# Side-chain swaps in a minibinder against a DUF1937 domain-containing protein

Target, a DUF1937 domain-containing protein or one domain of it: MRHEVINWGVLFAPEVRDRWEGRVFFGAGPATVAKFTAGDAPAYLASPYTKIAQRGGKWAYDLSLAASAQAAREMGRLARCGVSAISPIVQSAEIVHFERALAAAGQMLDPLDANFWESWCRPLLNVSCAVVVPDIDGWAQSDGVFREVMWTLQETQRPVFFYAEARHD

Starting binder, 84 residues: MKNYMKKILDKNLPDVDEEFKKEFSEAYKLFEELAKKYEKSGFTEENLYKMMRIMSKIQKALENKDIEALKALIKEIKEEVKKA

A model of the two together, with the target as the first chain:
Amino acid sequence: MRHEVINWGVLFAPEVRDRWEGRVFFGAGPATVAKFTAGDAPAYLASPYTKIAQRGGKWAYDLSLAASAQAAREMGRLARCGVSAISPIVQSAEIVHFERALAAAGQMLDPLDANFWESWCRPLLNVSCAVVVPDIDGWAQSDGVFREVMWTLQETQRPVFFYAEARHD
Amino acid sequence: MKNYMKKILDKNLPDVDEEFKKEFSEAYKLFEELAKKYEKSGFTEENLYKMMRIMSKIQKALENKDIEALKALIKEIKEEVKKA
Repeated sequence: MRHEVINWGVLFAPEVRDRWEGRVFFGAGPATVAKFTAGDAPAYLASPYTKIAQRGGKWAYDLSLAASAQAAREMGRLARCGVSAISPIVQSAEIVHFERALAAAGQMLDPLDANFWESWCRPLLNVSCAVVVPDIDGWAQSDGVFREVMWTLQETQRPVFFYAEARHD
Repeated sequence: MKNYMKKILDKNLPDVDEEFKKEFSEAYKLFEELAKKYEKSGFTEENLYKMMRIMSKIQKALENKDIEALKALIKEIKEEVKKA
């Protein structure tokens, strides 16, 4: 494969779970995150962007605003529980929205350049103590969220918190 | 596989009784069976959410030492295995 295919089933594979024992939480929320992340380092909010911020294969400003607002809402929920967090989506979206607002379209950073933004996010992920995946529509189909979670589980001892507890509870 | 289950029990609940350990082991075994069935058919978004919901309930029952939650969950997982 020339690029990684999303496969969340790996979270439940026996040979992988032994490595991740006690670090992956499901049906979590900001209070759960607060319980396990007291410290000096921020949590990393992993939320979808690229696939949900486009219409017909083109970047859509209104969808980008919606994606950023969803991330910001979850940041607010973390803040109310005393959890300091970084959202690469809130930060990167503000950058491209500001450039768009100044009519800098010819010099605007490409909001859909996955390689650029993944590299840009890496230092933010590296300084974080945990990864938080809110139940925002599209999270399961996000290549960025999947790669960030997998890196965290494979390359660190940090916890990962999934809010997804099915919307039927 | 058996190692994962033992590590969870030893790490998190060293002072639970044998009945709780038995029910936890049963729930986890059924969860493994469900996971294998979903793996064969592929992990759809719906199946992924079901697996996450079940594991969340197992984790909460373990945290609360709630054997009645485990027994109810065993029944739930058996029904899902039949549907899968």

The site on the target combined helical residues (W8, G9, F12, P14, R17, D18), strand residues (F26, F162) and loops that included D135 through Q141 and E165. The starting binder faced it mainly with helix 3, supported by helices 1 and 2 and the loop residue F43. All structures and binding effects described here came from computation, not from measurement. Each candidate was made from, and compared with, the baseline, meaning the best design up to that point.

Candidate 1. It seemed from the prediction that E45K+M51Q bound far less strongly than the baseline. In binder helix 3, E45 had only grazed target Q141, while M51 had rested against target F12. The variant could not be placed reliably. A polar amide beside an aromatic ring was a plausible cause, but the charge reversal could also have contributed.

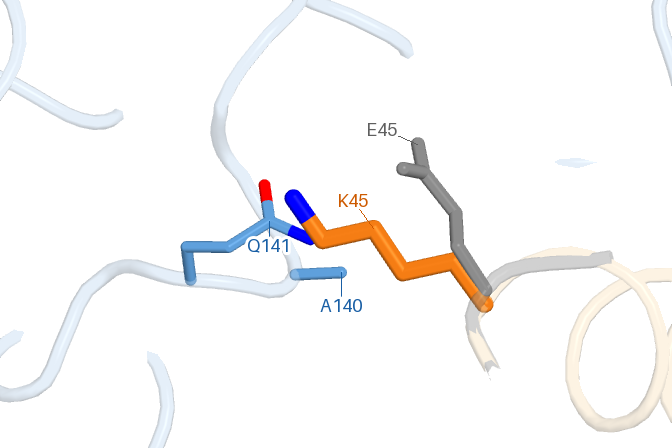
E45K near target A140 and Q141, overlaid on the earlier pose, with the old side chain gray, the new one orange and target residues blue. The close-ups each come from a single predicted structure, whose polar contacts are dashed; the description keeps to bonds found in a majority of the models.

Candidate 2. Variant E32Q+M52A behaved in the model as a compromised binder. E32, in binder helix 2, had formed a salt bridge with target R17, and M52, in helix 3, had lain against target F26, W139 and F162. No dependable pose emerged. Glutamine lacks the charge and alanine most of the nonpolar bulk, so either loss could have explained the result.

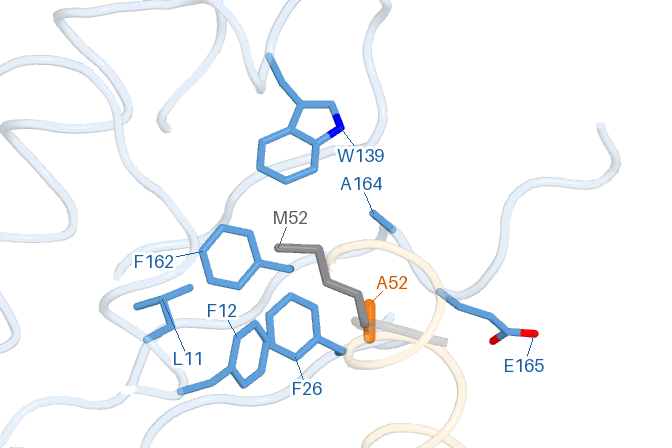
M52A among target F12, F26, W139 and F162.

Candidate 3. With Y49R+M55Q, the target was predicted to be held more tightly. In binder helix 3, Y49 had hydrogen-bonded to target D135, W139 and R167, whereas R49 formed salt bridges with D135 and E165. Q55 kept methionine's contact with target F26, although binder Q59 lost its hydrogen bonds to the backbone of target V24 and F26. Matching a cation to the acidic patch probably helped, but neither swap was tested alone. Both entered the baseline.

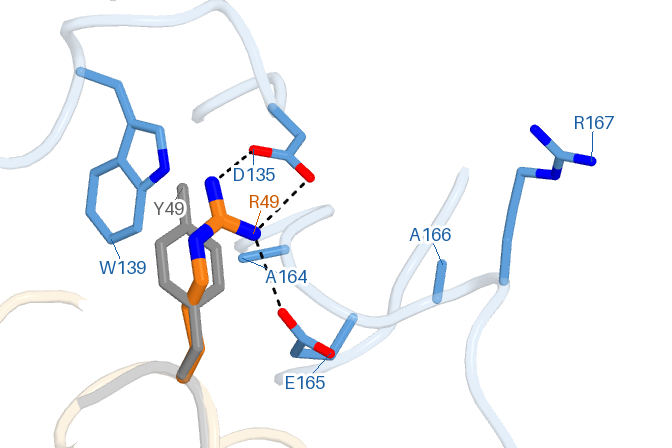
Y49R beside target D135, W139, E165 and R167.

Candidate 4. The F43T+M51V variant probably bound far worse, according to the model. The binder's loop residue F43 had covered target G9 and F12, and M51 had also touched F12. The variant's position was uncertain. Both replacements are short and β-branched, and together they may have left that part of the target helix uncovered.

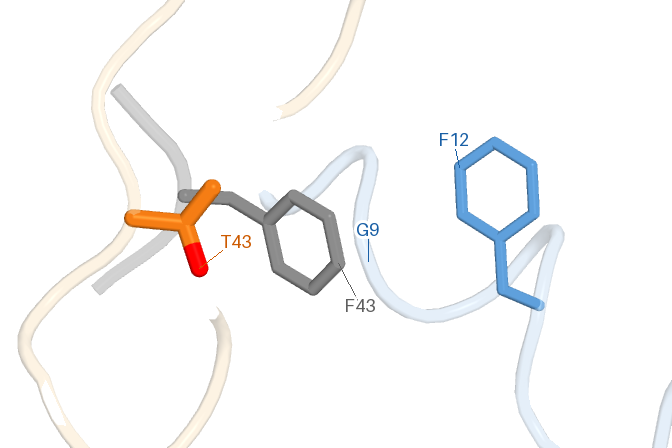
F43T near target G9 and F12, overlaid on the earlier pose.

Candidate 5. For M51R, predicted affinity was greatly diminished versus the baseline. Binder M51 had leaned on target F12, and with arginine there the complex had no reliable arrangement. This lone swap showed that position 51 mattered in itself. The likely problem was a charged group in a nonpolar contact.

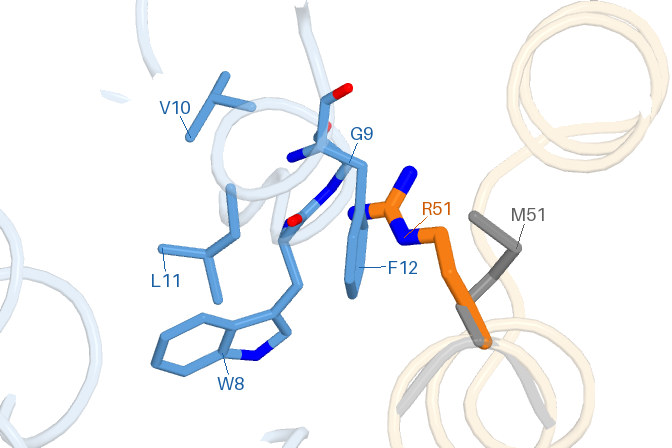
M51R beside target W8 through F12, overlaid on the earlier pose.

Candidate 6. Y4H+L48Y appeared in the model to bind much less strongly than the baseline. Y4, in binder helix 1, had lain along target R17 and made a backbone hydrogen bond to D18. L48, in helix 3, had nestled among target W8, F12 and W139. No trustworthy pose was found. Tyrosine may have crowded those rings, although the smaller histidine at position 4 could have shared the blame.

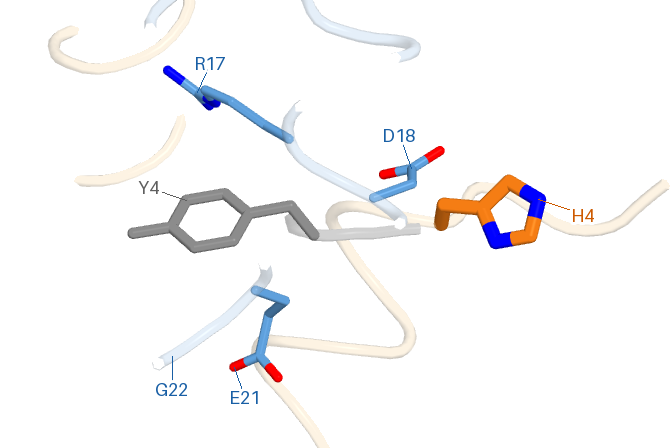
Y4H near target R17, D18 and E21, overlaid on the earlier pose.

Candidate 7. Variant L48I+R49Q was modelled as a severely compromised binder. Isoleucine kept the size of binder L48 but moved its branch point, which may have spoiled the fit against target W8, F12 and W139. Glutamine could not reproduce the salt bridges from binder R49 to target D135 and E165. The placement was unresolved, and the effects could not be separated.

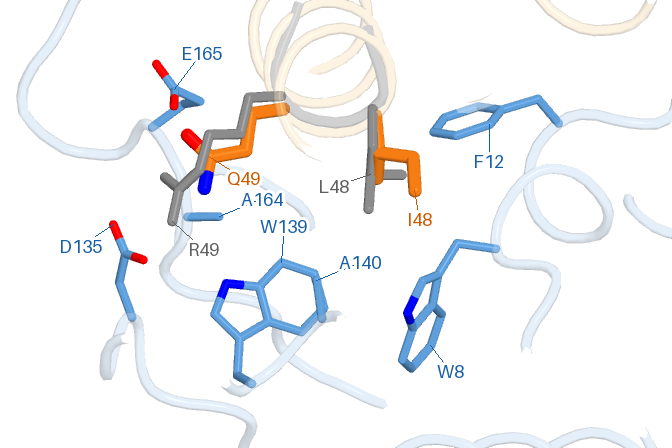
L48I+R49Q near target W8, F12, D135, W139 and E165, overlaid on the earlier pose.

Candidate 8. With F31L+K57H, the target was expected to be held more weakly. F31, in binder helix 2, had touched target F12, while K57, in helix 3, had only brushed target H168 and D169. Neither replacement kept a consistent contact. Loss of the ring against F12 was the likelier cause, since K57 had been peripheral.

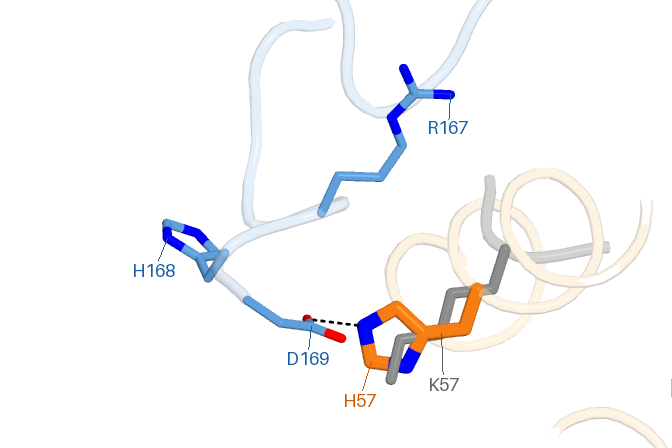
K57H near target R167, H168 and D169.

Candidate 9. The M51L variant was predicted to bind worse. Leucine preserved the nonpolar character of binder M51, which had met target F12, yet no dependable pose resulted. The penalty was smaller than with arginine, suggesting that hydrophobicity helped but that methionine's unbranched, flexible shape also mattered.

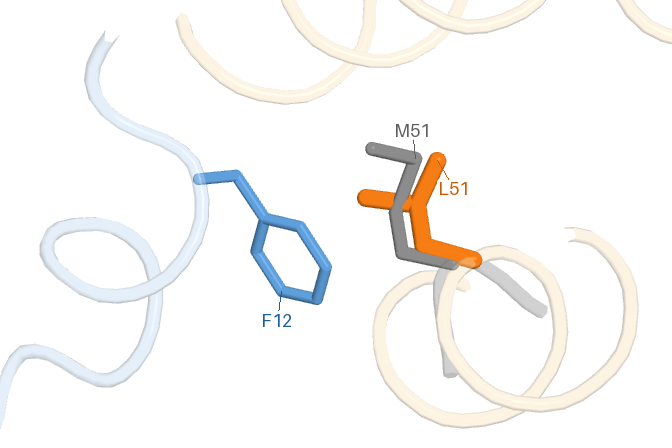
M51L beside target F12.

Candidate 10. For Y4K+M52T, computed affinity fell far below that of the baseline. The swaps removed the binder ring that had lain along target R17 and shortened the side chain that had reached target F26, W139 and F162. The variant could not be positioned with confidence. Lysine may have been repelled by R17, and threonine was probably too small and polar for the aromatic cluster.

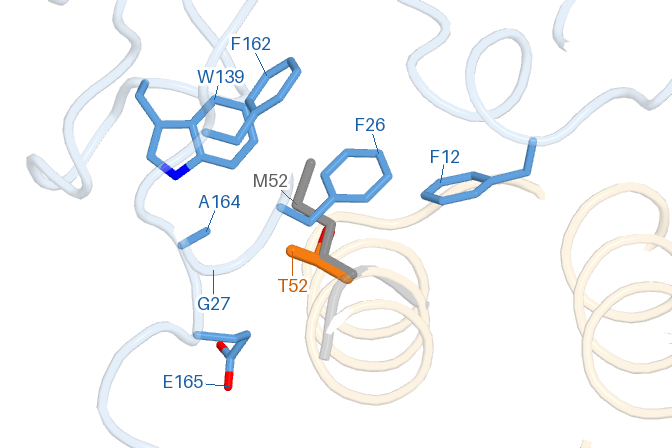
M52T among target F26, W139 and F162, overlaid on the earlier pose.

Candidate 11. It seemed from the prediction that S56R+Q59D bound more strongly than the baseline. In binder helix 3, S56 had hydrogen-bonded to the backbone of target F26. The longer R56 lay against target G27, hydrogen-bonded to the E165 backbone and formed a salt bridge with D169. Position 59 had no consistent contact before or after. Elsewhere, binder E32 met target P14, and binder Q55 gained a hydrogen bond to target R17. Arginine's reach and charge offered the most direct explanation, though it was not isolated. Both swaps were carried forward.

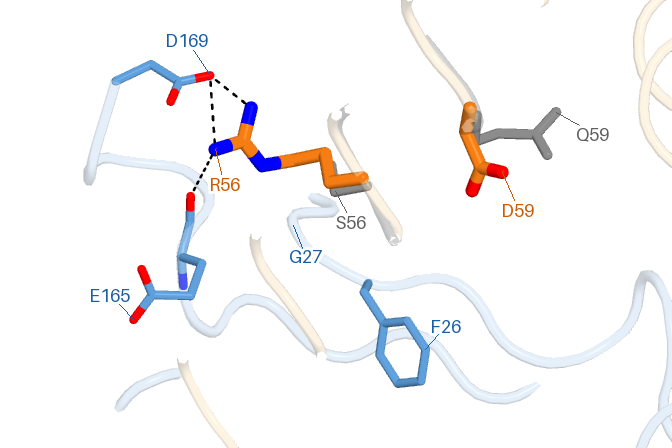
S56R+Q59D with target F26, G27, E165 and D169.

Candidate 12. Variant E45R+M52Y behaved computationally as a badly compromised binder. In this baseline, binder E45 touched target A140 and hydrogen-bonded to Q141, while M52 still met target F26, W139 and F162. The variant had no reliable pose. A rigid tyrosine may not have fitted where methionine could bend, and arginine may have been too long for the target loop.

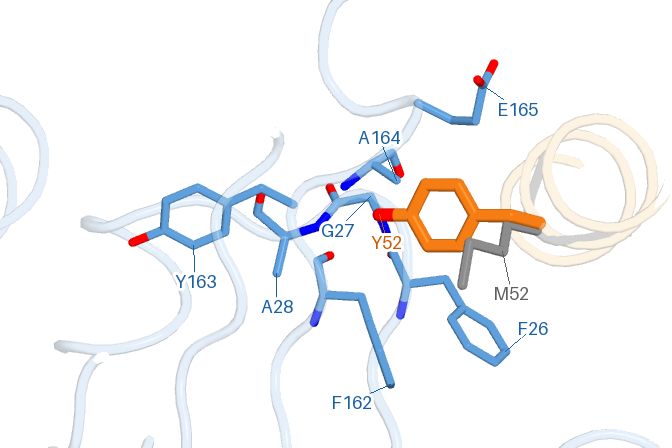
M52Y near target F26, F162 and E165, overlaid on the earlier pose.

Candidate 13. With E45R+L48F, the predicted hold on the target was far weaker. The swaps replaced the binder's contacts with target A140 and Q141 and enlarged the side chain lodged among target W8, F12 and W139. The pose was again uncertain. Crowding at position 48 would have matched the tyrosine result, but E45R was also shared with the preceding candidate and could have caused both declines.

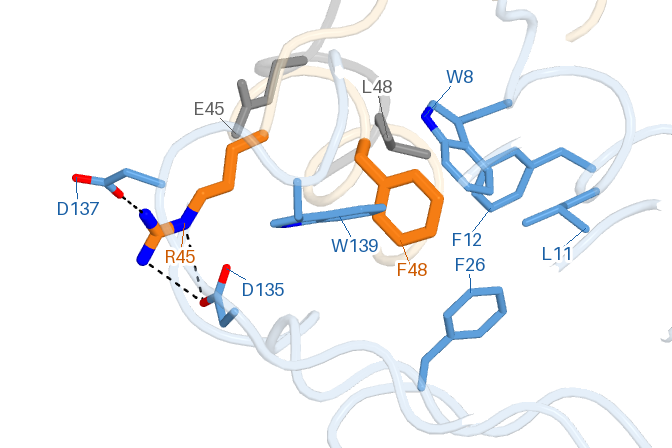
E45R+L48F with target W8, F12, D135, D137 and W139.

Candidate 14. M51L, now in the updated baseline, again probably bound worse by the model's estimate. This time L51 visibly kept the contact with target F12, but binder F43 lost its own contact with F12, and binder E45 lost target A140. Methionine's shape may therefore have helped neighbouring side chains to seat as well.

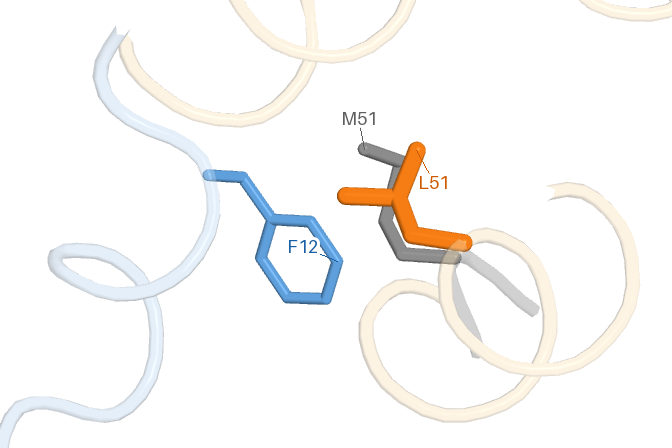
M51L and target F12.

Candidate 15. For K11H+M52Y, predicted affinity was sharply diminished versus the baseline. K11, in a binder loop, had made only glancing contact with target E21, whereas M52 had sat against target F26, W139 and F162. No credible placement emerged. Tyrosine at position 52 had now fared poorly with different partners, which implicated it without isolating it.

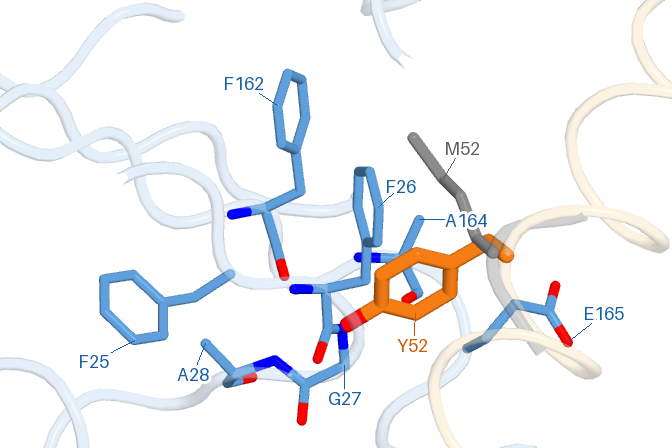
M52Y near target F26, G27 and F162, overlaid on the earlier pose.

Candidate 16. E45Q appeared in the model to bind more strongly than the baseline. Binder E45 had touched target A140 and hydrogen-bonded to Q141. Q45 instead hydrogen-bonded to target D135 and the G138 backbone, and lay against W139 and A140. The pose shifted, bringing binder Y4 onto target P14 and binder F43 onto target W8. The amide probably suited this acidic loop because it removed a negative charge and supplied a hydrogen-bond donor without adding bulk. The swap joined the baseline.

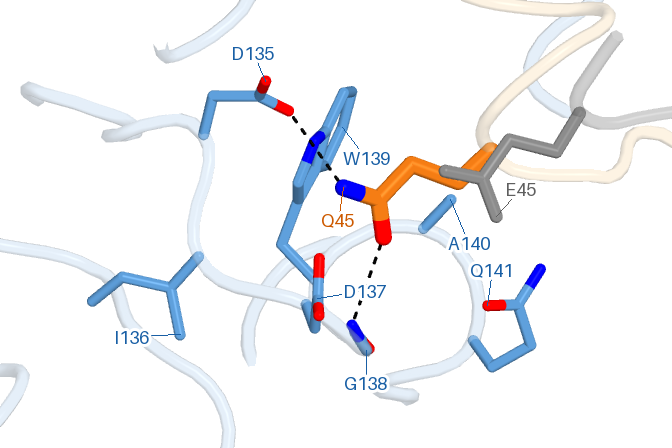
E45Q beside the target loop from D135 to Q141.

Candidate 17. Variant E32M+Q55I was modelled as an improved binder. In binder helix 2, E32 had scarcely reached target P14, whereas M32 lay against F12 and A13. In helix 3, Q55 had touched target F26, and I55 extended this to F12 and R17. The backbones of binder M5 and K6 gained hydrogen bonds to target D18, and binder L9 met P14. Binder Y4 lost P14, and binder K11 lost a salt bridge with target E21. Fuller nonpolar coverage of F12 probably drove the gain, with credit undivided between the swaps. Both were kept.

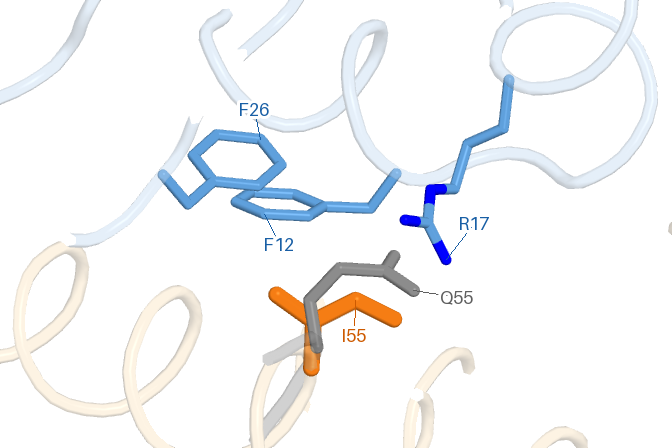
Q55I among target F12, R17 and F26.

Candidate 17 was the best design overall. It differed from the start by E32M+E45Q+Y49R+M55I+S56R+Q59D, had a confidently modelled interface and was predicted to bind far better.

Final binder: MKNYMKKILDKNLPDVDEEFKKEFSEAYKLFMELAKKYEKSGFTQENLRKMMRIIRKIDKALENKDIEALKALIKEIKEEVKKA

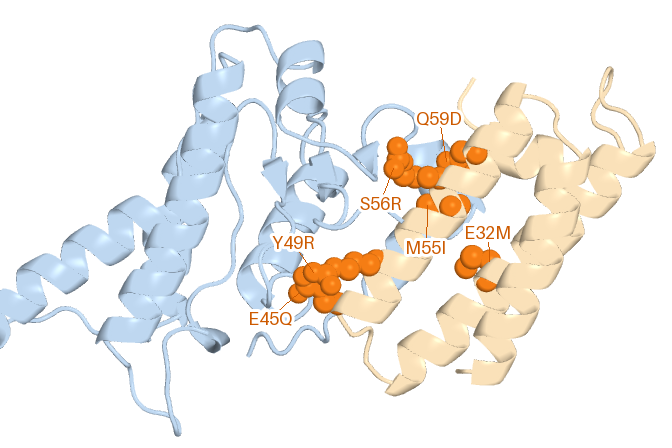
The final complex, with the target pale blue, the binder pale orange and side chains that differ from the start shown as orange spheres.

The predictions favored a closely fitted nonpolar core on the target's aromatic residues. Binder F31, M32, L48, M51 and I55 surrounded target F12, while F43 covered W8 and G9, and M52 met F26 and F162. The evidence for methionine was clearest at position 51, where both arginine and leucine lowered predicted binding on their own. Leucine at 48, methionine at 52 and phenylalanine at 31 and 43 also looked worth keeping, although they were changed only in pairs.

Around that core, the predictions favored polar groups matched to their surroundings. These were a neutral amide at binder position 45 for the target's D135 loop, arginine at 49 for D135, and arginine at 56, which finally lay along target F26 and G27. Binder D59 ended in a salt bridge with target R17, and the backbone of binder helix 1 engaged target D18. The changes to avoid, on this computed evidence, were polar or shortened side chains at 51 and 52, aromatic rings at 48 and 52, and, less certainly, long cations at 45 or the loss of tyrosine at 4.